Mutating a minibinder against putative nuclease HARBI1

The target is putative nuclease HARBI1 from Neoptera, possibly a single domain of it.

Target sequence: MVFITLRFLATGCFLQSVGDISGVDKSTTSRVITKVTRAIASLSKDFIKMPMGVEDRNSKAQGFYNICRFPRCIGAVDCTHVKIQSPGGANAENYRNRKGFFSFNVQAICDSDLKISNIVCRWPGSTHDSMIFRNSRVKAEFENGVYGNNLLLGDSGYGVKPYLITPLANPTTRAENLFNEAQIRTRNPIERCFGVLKRRFPILATGIRLNVDKVEAIEV

Starting binder: MDEDEEEVEEILERYFRKDDPSIQEIFVIFVMFEAILDSSRELAERLARRMKEYLERQAEDGDEETREFAREVYDIMLDRLRRRERR

Predicted starting complex, target first:
């Protein structure tokens, strides 16, 4: 189940990005990505969900509270780079990240049990984490009250919001340092989730080596 | 102990001087409360009292989401203080 769910996640996210990627080769590549990800996305909708009702959200919040007593947290959000071959074309450099390799920048939210609740993988590797979140459906849902007064935890690369708590930039007291330590420990599940994901699917760490034009032929 | 008292006073002055603390600052207060509860119940109660005073102020322009979060934190503080008493 975990392997099947993780494969669907990686592939399903490419479907969501087909119509939104501007400047990418519009021809065969878009159609290929659409066909493959459509077939797999139909299966992923049942497994990757943010907590829906009050009871479900409270259960998720209890899990995070048990780590370092952060109340109301229902998810830890972070991004990871999934290495790809250069896509070629005029906009290939949009996919080069700060470490110099080509990638997709993939955002995920997980619960305290390392289960993925939400994923966005339509953004080129040069895209900053906060921009991905700013343009995500989950951000809109938080701001429209879908998750009540529940919170996400993110790293300092996200902007702090009433619903998205990040570490303090310049802690000066012991309490402020303890807050940052607790915040980082409570977010640890998302880092562990990415670690498990890349160990189980080494291609996500070592890079997708296939030509973009032939992506539809690969089932991982 | 004297270092804890100085830190409590510093945090309370800095965070409540601005009228409304942020959600991060409320979390910092809670972390401090948990860190000192075992060593100084009196200082922990001082933190809880300042949170209560913040919640009792009427803030017509206040951030309702932040105040709701502070109320939840205060309820946790009270529960923790009660559990300490029974021991």
């Amino acid at each position: 189940m975990v392997f099947i769910t993780l494969r669907f996640l990686a592939t399903g996210c490419f479907l969501q990005s087909v119509g939104d990627i501007s400047g990418v080769d519009k021809s065969t590549t878009s159609r290929v990505i659409t066909k493959v990800t459509r077939a797999i996305a139909s299966l992923s909708k049942d497994f990757i969900k943010m907590p829906m009702g009050v009871e479900d959200r409270n259960s998720k919040a209890q899990g995070f509270y048990n780590i370092c007593r952060f109340p109301r947290c229902i998810g830890a959000v972070d991004c990871t780079h999934v290495k790809i071959q250069s896509p070629g074309g005029a906009n290939a450099e949009n996919y080069r990240n700060r470490k110099g390799f080509f990638s997709f920048n993939v955002q995920a939210i997980c619960d305290s049990d390392l289960k993925i609740s939400n994923i966005v993988c339509r953004w080129p590797g040069s895209t900053h984490d906060s921009m991905i979140f700013r343009n995500s459906r989950v951000k809109a849902e938080f701001e429209n009250g879908v998750y009540g007064n529940n919170l996400l935890l993110g790293d300092s690369g996200y902007g702090v919001k009433p619903y998205l708590i990040t570490p303090l930039a310049n802690p000066t007291t012991r309490a402020e340092n303890l807050f940052n330590e607790a915040q980082i420990r409570t977010r640890n599940p998302i880092e562990r989730c990415f670690g498990v994901l890349k160990r189980r699917f080494p291609i996500l760490a070592t890079g997708i080596r296939l030509n973009v034009d032939k992506v539809e032929a690969i089932e991982v | 102990m004297d270092e804890d008292e100085e830190e409590v006073e510093e945090i309370l002055e800095r965070y409540f001087r601005k009228d409304d603390p942020s959600i991060q600052e409320i979390f910092v207060i809670f972390v401090m409360f948990e860190a000192i509860l075992d060593s100084s119940r009196e200082l922990a109660e001082r933190l809880a009292r300042r949170m209560k005073e913040y919640l009792e102020r009427q803030a017509e322009d206040g951030d309702e989401e932040t105040r709701e979060f502070a109320r939840e934190v205060y309820d946790i503080m009270l529960d923790r203080l009660r559990r300490r008493e029974r021991r």

Every structure and outcome here is a computed prediction, and none is a lab measurement.

The first design is F27M, which the model says likely enhances binding by a large margin. Phe27, on binder helix 2, sits in a hydrophobic patch formed by target Phe70, Pro71, Leu151, Ile165 and Phe179. Methionine gives up Pro71 and Leu151 but keeps the rest, while binder Phe69 picks up Leu151 and binder Gln24 reaches Ile165. A flexible chain may fit here more comfortably than a rigid ring. This becomes the parent sequence.

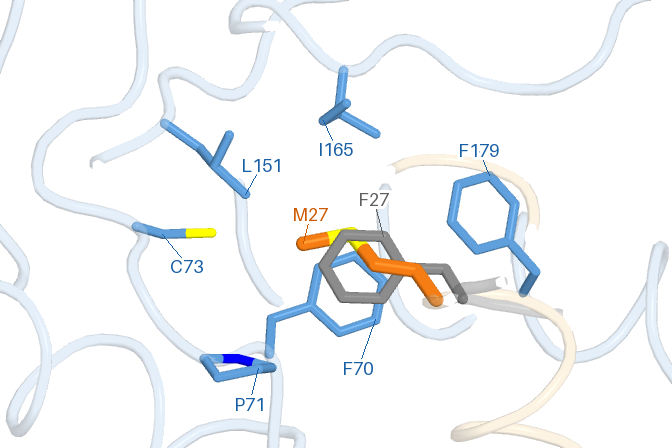
F27M, with the old side chain in gray, the new one in orange, and target residues including Phe70, Ile165 and Phe179 in blue. These views use one predicted model apiece and draw its polar contacts as dashes; only those that persist from model to model count as bonds in the text.

For V31I, the predicted binding outlook is negative. Either side chain, one turn further along helix 2, rests against target Leu178 and Phe179. Elsewhere, binder Phe30 gains target Tyr65 and binder Ile23 loses target Leu151. The extra carbon finds no new partner, but the contacts don't clearly explain the decline. Val31 stays.

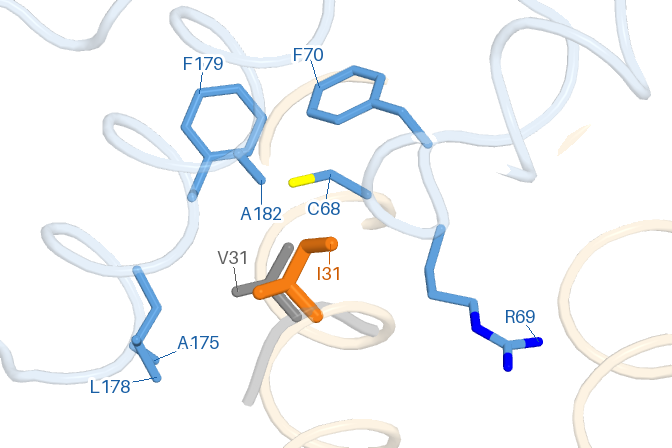
V31I beside target Leu178 and Phe179.

In mutant E7D, predicted target binding is preserved. Glu7, on binder helix 1, touches target Thr173 and Arg174 and hydrogen bonds to the backbone of Arg174 and Ala175. The shorter aspartate loses those bonds but forms a salt bridge with Arg174, and binder Glu10 takes over the Thr173 contact. It looks like an even trade, and the parent sequence keeps Glu7.

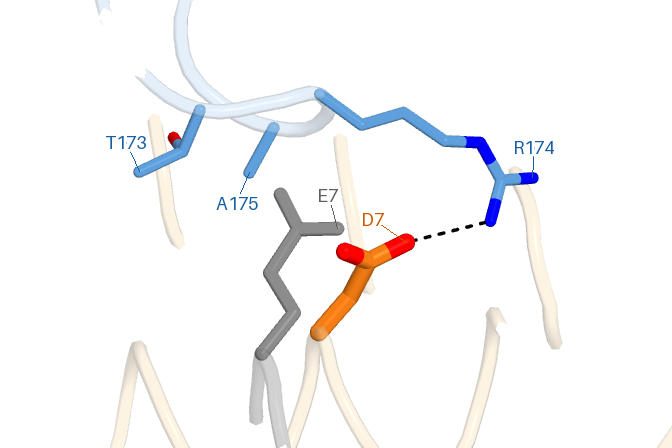
E7D with target Thr173, Arg174 and Ala175.

Relative to the parent sequence, D4Y with R80Y probably binds much worse. On helix 1, Asp4 has a salt bridge to target Arg174, which tyrosine replaces with a hydrogen bond and packing. On helix 4, Tyr80 hydrogen bonds to target Arg69, where Arg80 put two positive charges close together. That sounds helpful, so I suspect the lost salt bridge, but the two effects can't be separated. Neither mutation is kept.

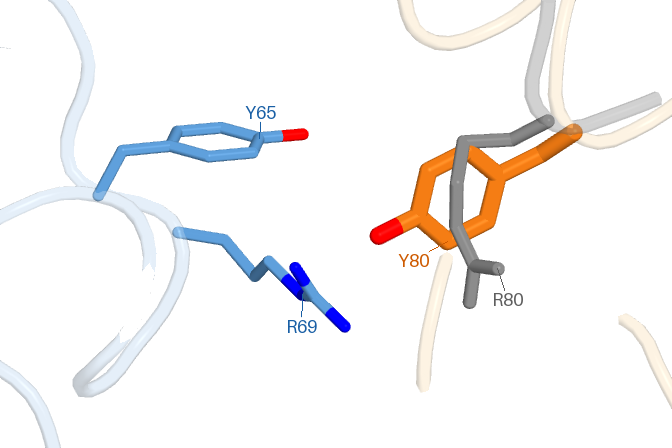
R80Y near target Tyr65 and Arg69.

In the E7Y variant, predicted recognition of the target is far poorer. Tyrosine still lies against target Arg174, but loses the Thr173 contact and the backbone hydrogen bonds of Glu7. Unlike aspartate, it offers no salt bridge in return. This spot, at the start of a target helix and beside an arginine, seems to want a negative charge. Glu7 stays.

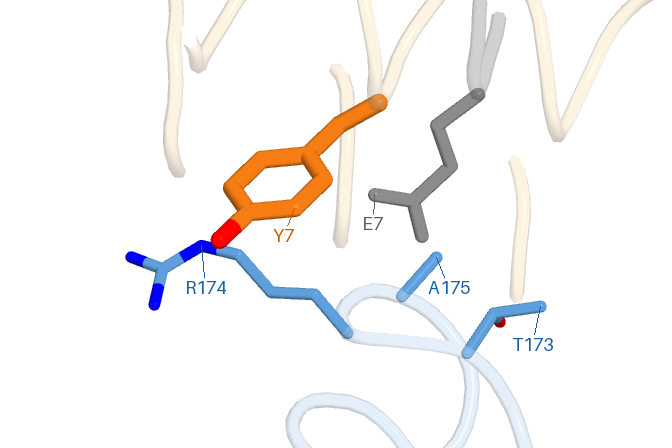
E7Y alongside target Thr173, Arg174 and Ala175.

With I11H and V28Y, modelled binding deteriorates sharply versus the parent sequence. Binder Ile11 normally touches target Thr173 and Ala175, while binder Val28 nestles against Ala175, Glu176 and Phe179. The model can't place the mutant with confidence, so there are no new contacts to read. Rings may be too bulky where both binder helices close around Ala175, though either mutation could be responsible. Both are dropped.

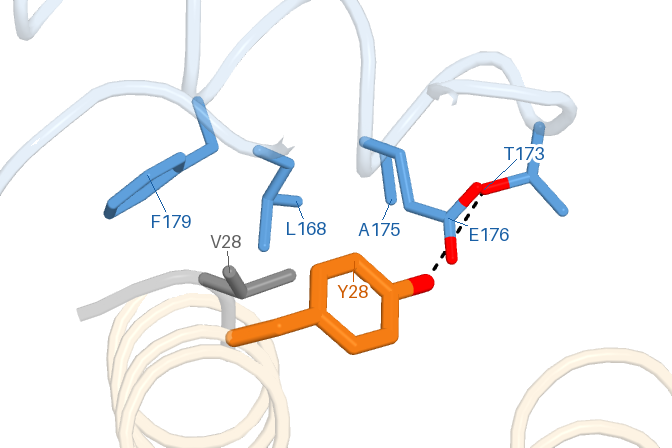
V28Y among target Ala175, Glu176 and Phe179.

From what the model says, F69L likely diminishes binding. Phe69, on binder helix 4, covers target Pro71, Arg72 and Leu151, whereas leucine only grazes Leu151. Binder Ile23 also loses Leu151 and Gln24 loses Ile165, and new polar contacts from Glu7 and Gln24 apparently don't compensate. The broad ring seems necessary to span this patch, so it stays.

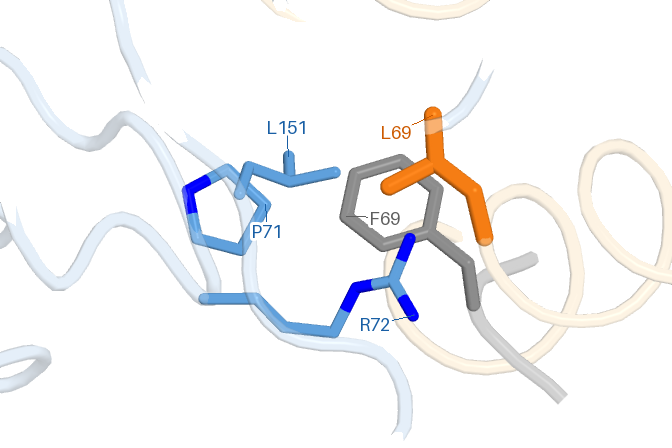
F69L facing target Pro71, Arg72 and Leu151.

The predicted outlook for I23Y plus Q24F is strongly negative. Near the start of helix 2, Ile23 touches target Leu151 and Ile165. Gln24 lies against target Val160, Ile165 and Phe179 and hydrogen bonds to the Thr166 backbone. No reliable binding arrangement emerges for the mutant. Phenylalanine can't make that hydrogen bond, and adjacent rings may crowd the site, but neither explanation is isolated. The parent sequence is unchanged.

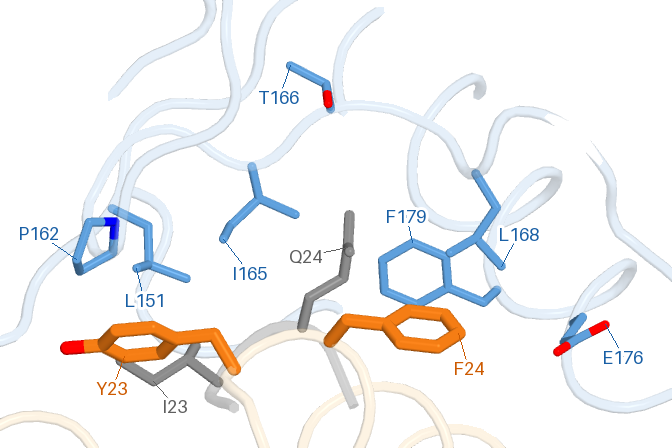
I23Y and Q24F around target Leu151, Ile165, Thr166 and Phe179.

In the double mutant E7D and I76V, expected binding is greatly diminished. Asp7 again trades backbone hydrogen bonds for a salt bridge to target Arg174. On helix 4, Ile76 reaches target Tyr65 and Pro71, but the shorter valine holds no lasting contact, and binder Ile23, Gln24 and Phe30 each lose some packing. Since E7D alone is neutral, suspicion falls on I76V or on the combination. Neither carries forward.

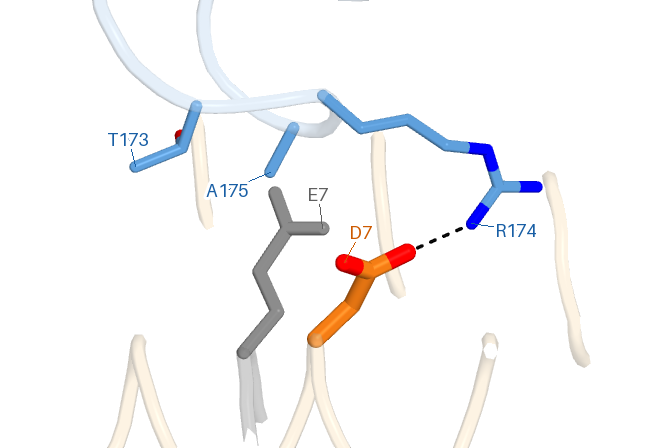
E7D next to target Arg174 and its neighbors Thr173 and Ala175.

Compared with the parent sequence, I36D with F69D probably binds far worse. Ile36, on helix 2, has no regular partner on the target, while Phe69 covers target Pro71, Arg72 and Leu151. The mutant's placement is too uncertain to interpret. Putting a charge against proline and leucine is plausibly costly, in line with F69L, though Asp36 could also disturb the binder's own fold. Both are discarded.

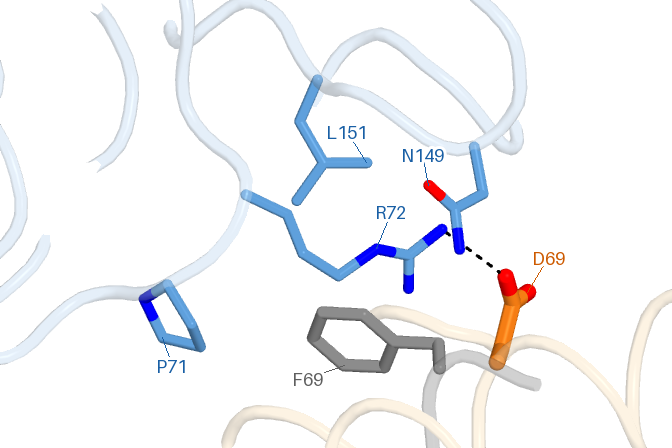
F69D with target Pro71, Arg72, Asn149 and Leu151.

In the variant carrying Q24L and E65I, modelled recognition of the target is much poorer. Leucine can't reproduce the hydrogen bond from binder Gln24 to the target Thr166 backbone, and isoleucine replaces Glu65, a helix 4 residue touching the polar target Asn149. The model finds no convincing way to seat this binder. Both sites may prefer polar groups, but the blame can't be divided. The parent sequence stands.

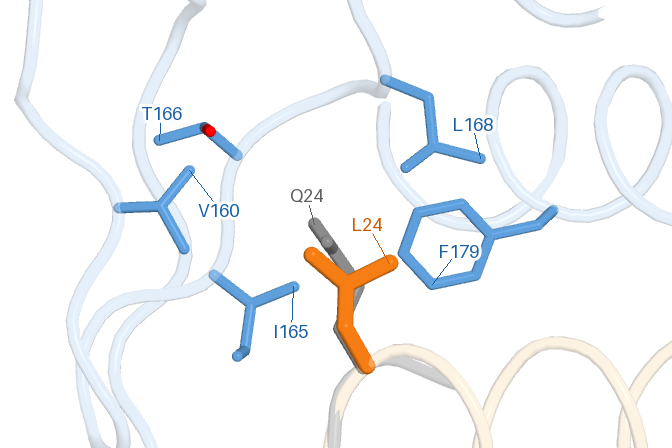
Q24L amid target Val160, Ile165, Thr166 and Phe179.

With E7L and A35V, predicted binding falls steeply from that of the parent sequence. Leucine removes the carboxylate that Glu7 offers to the backbone of target Arg174 and Ala175. Valine adds bulk on helix 2, where Ala35 only brushes target Arg174 and Leu178. The resulting complex is too uncertain to yield contacts. Losing the acid fits the E7Y result, although A35V may contribute. Neither is retained.

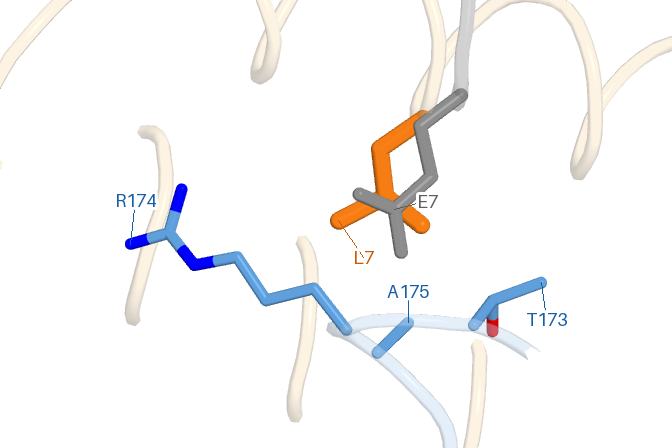
E7L overlaid on the parent sequence's pose, near target Thr173, Arg174 and Ala175.

The model suggests that V31T with M32G likely enhances binding. Threonine is about the size of valine and keeps its contacts with target Leu178 and Phe179, while its hydroxyl adds a hydrogen bond to the Ala175 backbone. Next door, glycine hardly reaches Ala175, which Met32 lay against. Binder Glu10 gains target Thr173, and binder Arg80 now touches target Arg69. The new bond or the reduced bulk could be helping, and the pair becomes the parent sequence.

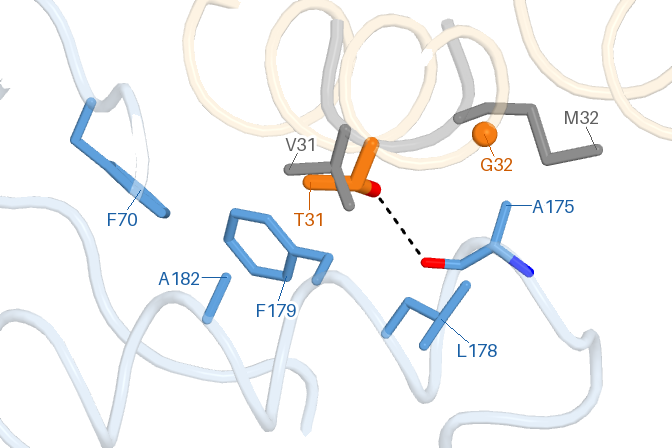
V31T and M32G by target Ala175, Leu178 and Phe179.

For E7D with T31I, the computed binding outlook is strongly negative. In the parent sequence, binder Glu7 and Thr31 both hydrogen bond to the backbone of target Ala175. The mutant has no dependable pose. Aspartate alone was tolerated earlier, so perhaps weakening both holds on Ala175 together is too much, though the background has also changed. Both mutations are dropped.

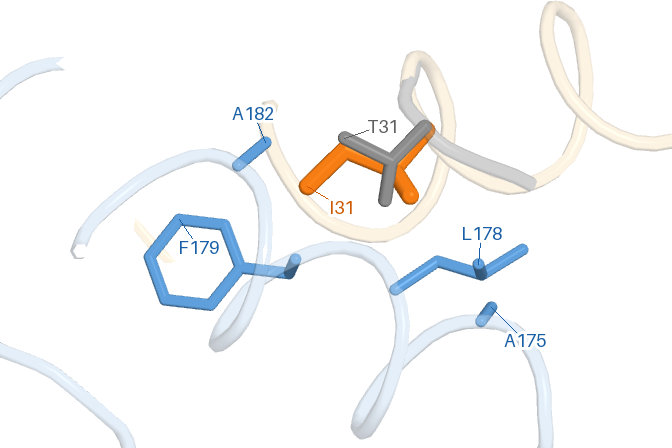
T31I superimposed on the parent sequence's pose, with target Ala175, Leu178 and Phe179.

In mutant I23V plus E68S, predicted target binding is enhanced. Val23 keeps the contacts of Ile23 with target Leu151 and Ile165 and adds Pro162. On helix 4, Glu68 only skims target Arg72 and Asn149, whereas serine sits against Asn149 and hydrogen bonds to it. Binder Phe30 gains target Pro71, binder Glu65 gains target Gly148, and binder Arg80 loses its packing with target Arg69. Smaller side chains may let these surfaces settle together. The pair shares the credit and enters the parent sequence.

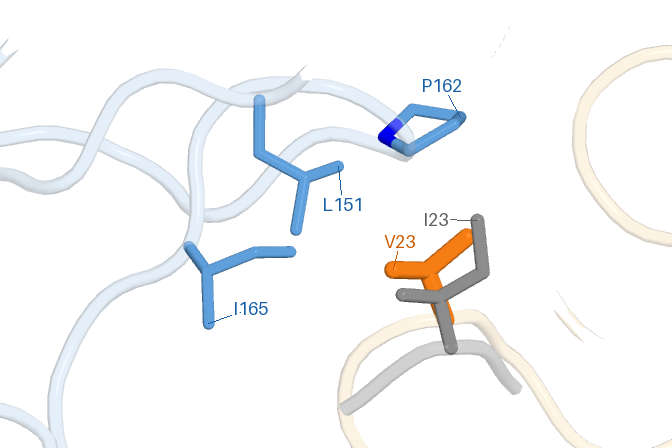
I23V against target Leu151, Pro162 and Ile165.

Relative to this parent sequence, T31I alone probably binds about the same. Isoleucine keeps target Leu178 and Phe179 but loses the hydrogen bond to Ala175. Binder Phe69 and Glu72 gain target Asn149, while binder Val23, Glu65 and Phe69 each shed a contact. So the threonine's bond appears dispensable here, and the earlier cost of isoleucine seems to depend on its surroundings. Thr31 stays.

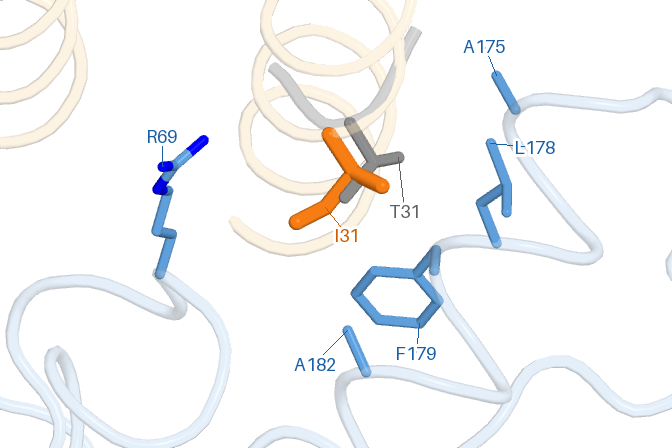
T31I close to target Ala175, Leu178 and Phe179.

In the variant with Q24N and T31I, predicted recognition is far poorer. Ile31 again loses the Ala175 hydrogen bond, while touching target Phe70, Leu178 and Phe179. Asn24 retains only target Ile165, giving up Leu168, Phe179 and the hydrogen bond to the Thr166 backbone. Since T31I alone is neutral in this background, Q24N is the likely cause, its amide apparently falling one carbon short. Neither is adopted.

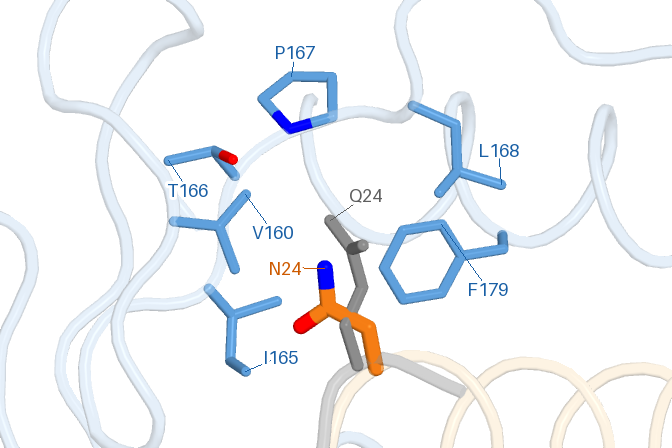
Q24N with target Ile165, Thr166, Leu168 and Phe179.

The best design overall carries I23V, F27M, V31T, M32G and E68S. It is predicted to bind far better than the starting binder, with a confidently modelled interface.

Final binder: MDEDEEEVEEILERYFRKDDPSVQEIMVIFTGFEAILDSSRELAERLARRMKEYLERQAEDGDEETRSFAREVYDIMLDRLRRRERR

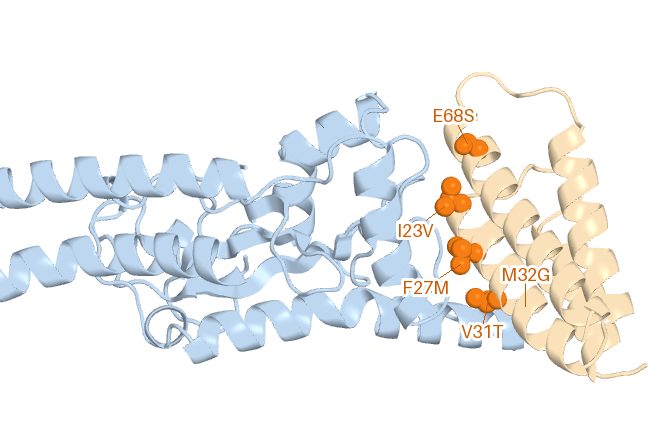
The final complex, with the target in pale blue, the binder in pale orange and side chains that differ from the start as orange spheres.

The predictions favor a binder whose helix 2 covers the target's hydrophobic surface around Phe70, Pro71, Ile165 and Phe179 with modest side chains. Methionine at binder position 27 is the clearest single gain, flanked by Val23 and Val28. Position 31 takes threonine, or isoleucine in the final background, beside Gly32. Position 24 appears to need glutamine's length and polar tip to reach the target Thr166 backbone.

On helix 1, the predictions favor acids at binder positions 4 and 7, facing target Arg174, with glutamate the safer choice at 7. Binder Arg14 and Tyr15 also engage target Glu176, although neither was varied. On helix 4, they favor the ring of Phe69 and the reach of Ile76 over target Pro71, with a small polar Ser68 against target Asn149.

They argue against removing the helix 1 acids, shortening binder residues 24, 69 or 76, and adding rings at 11, 23, 24 or 28. Much of that evidence comes from paired mutations, so the individual culprits are less certain than the overall pattern.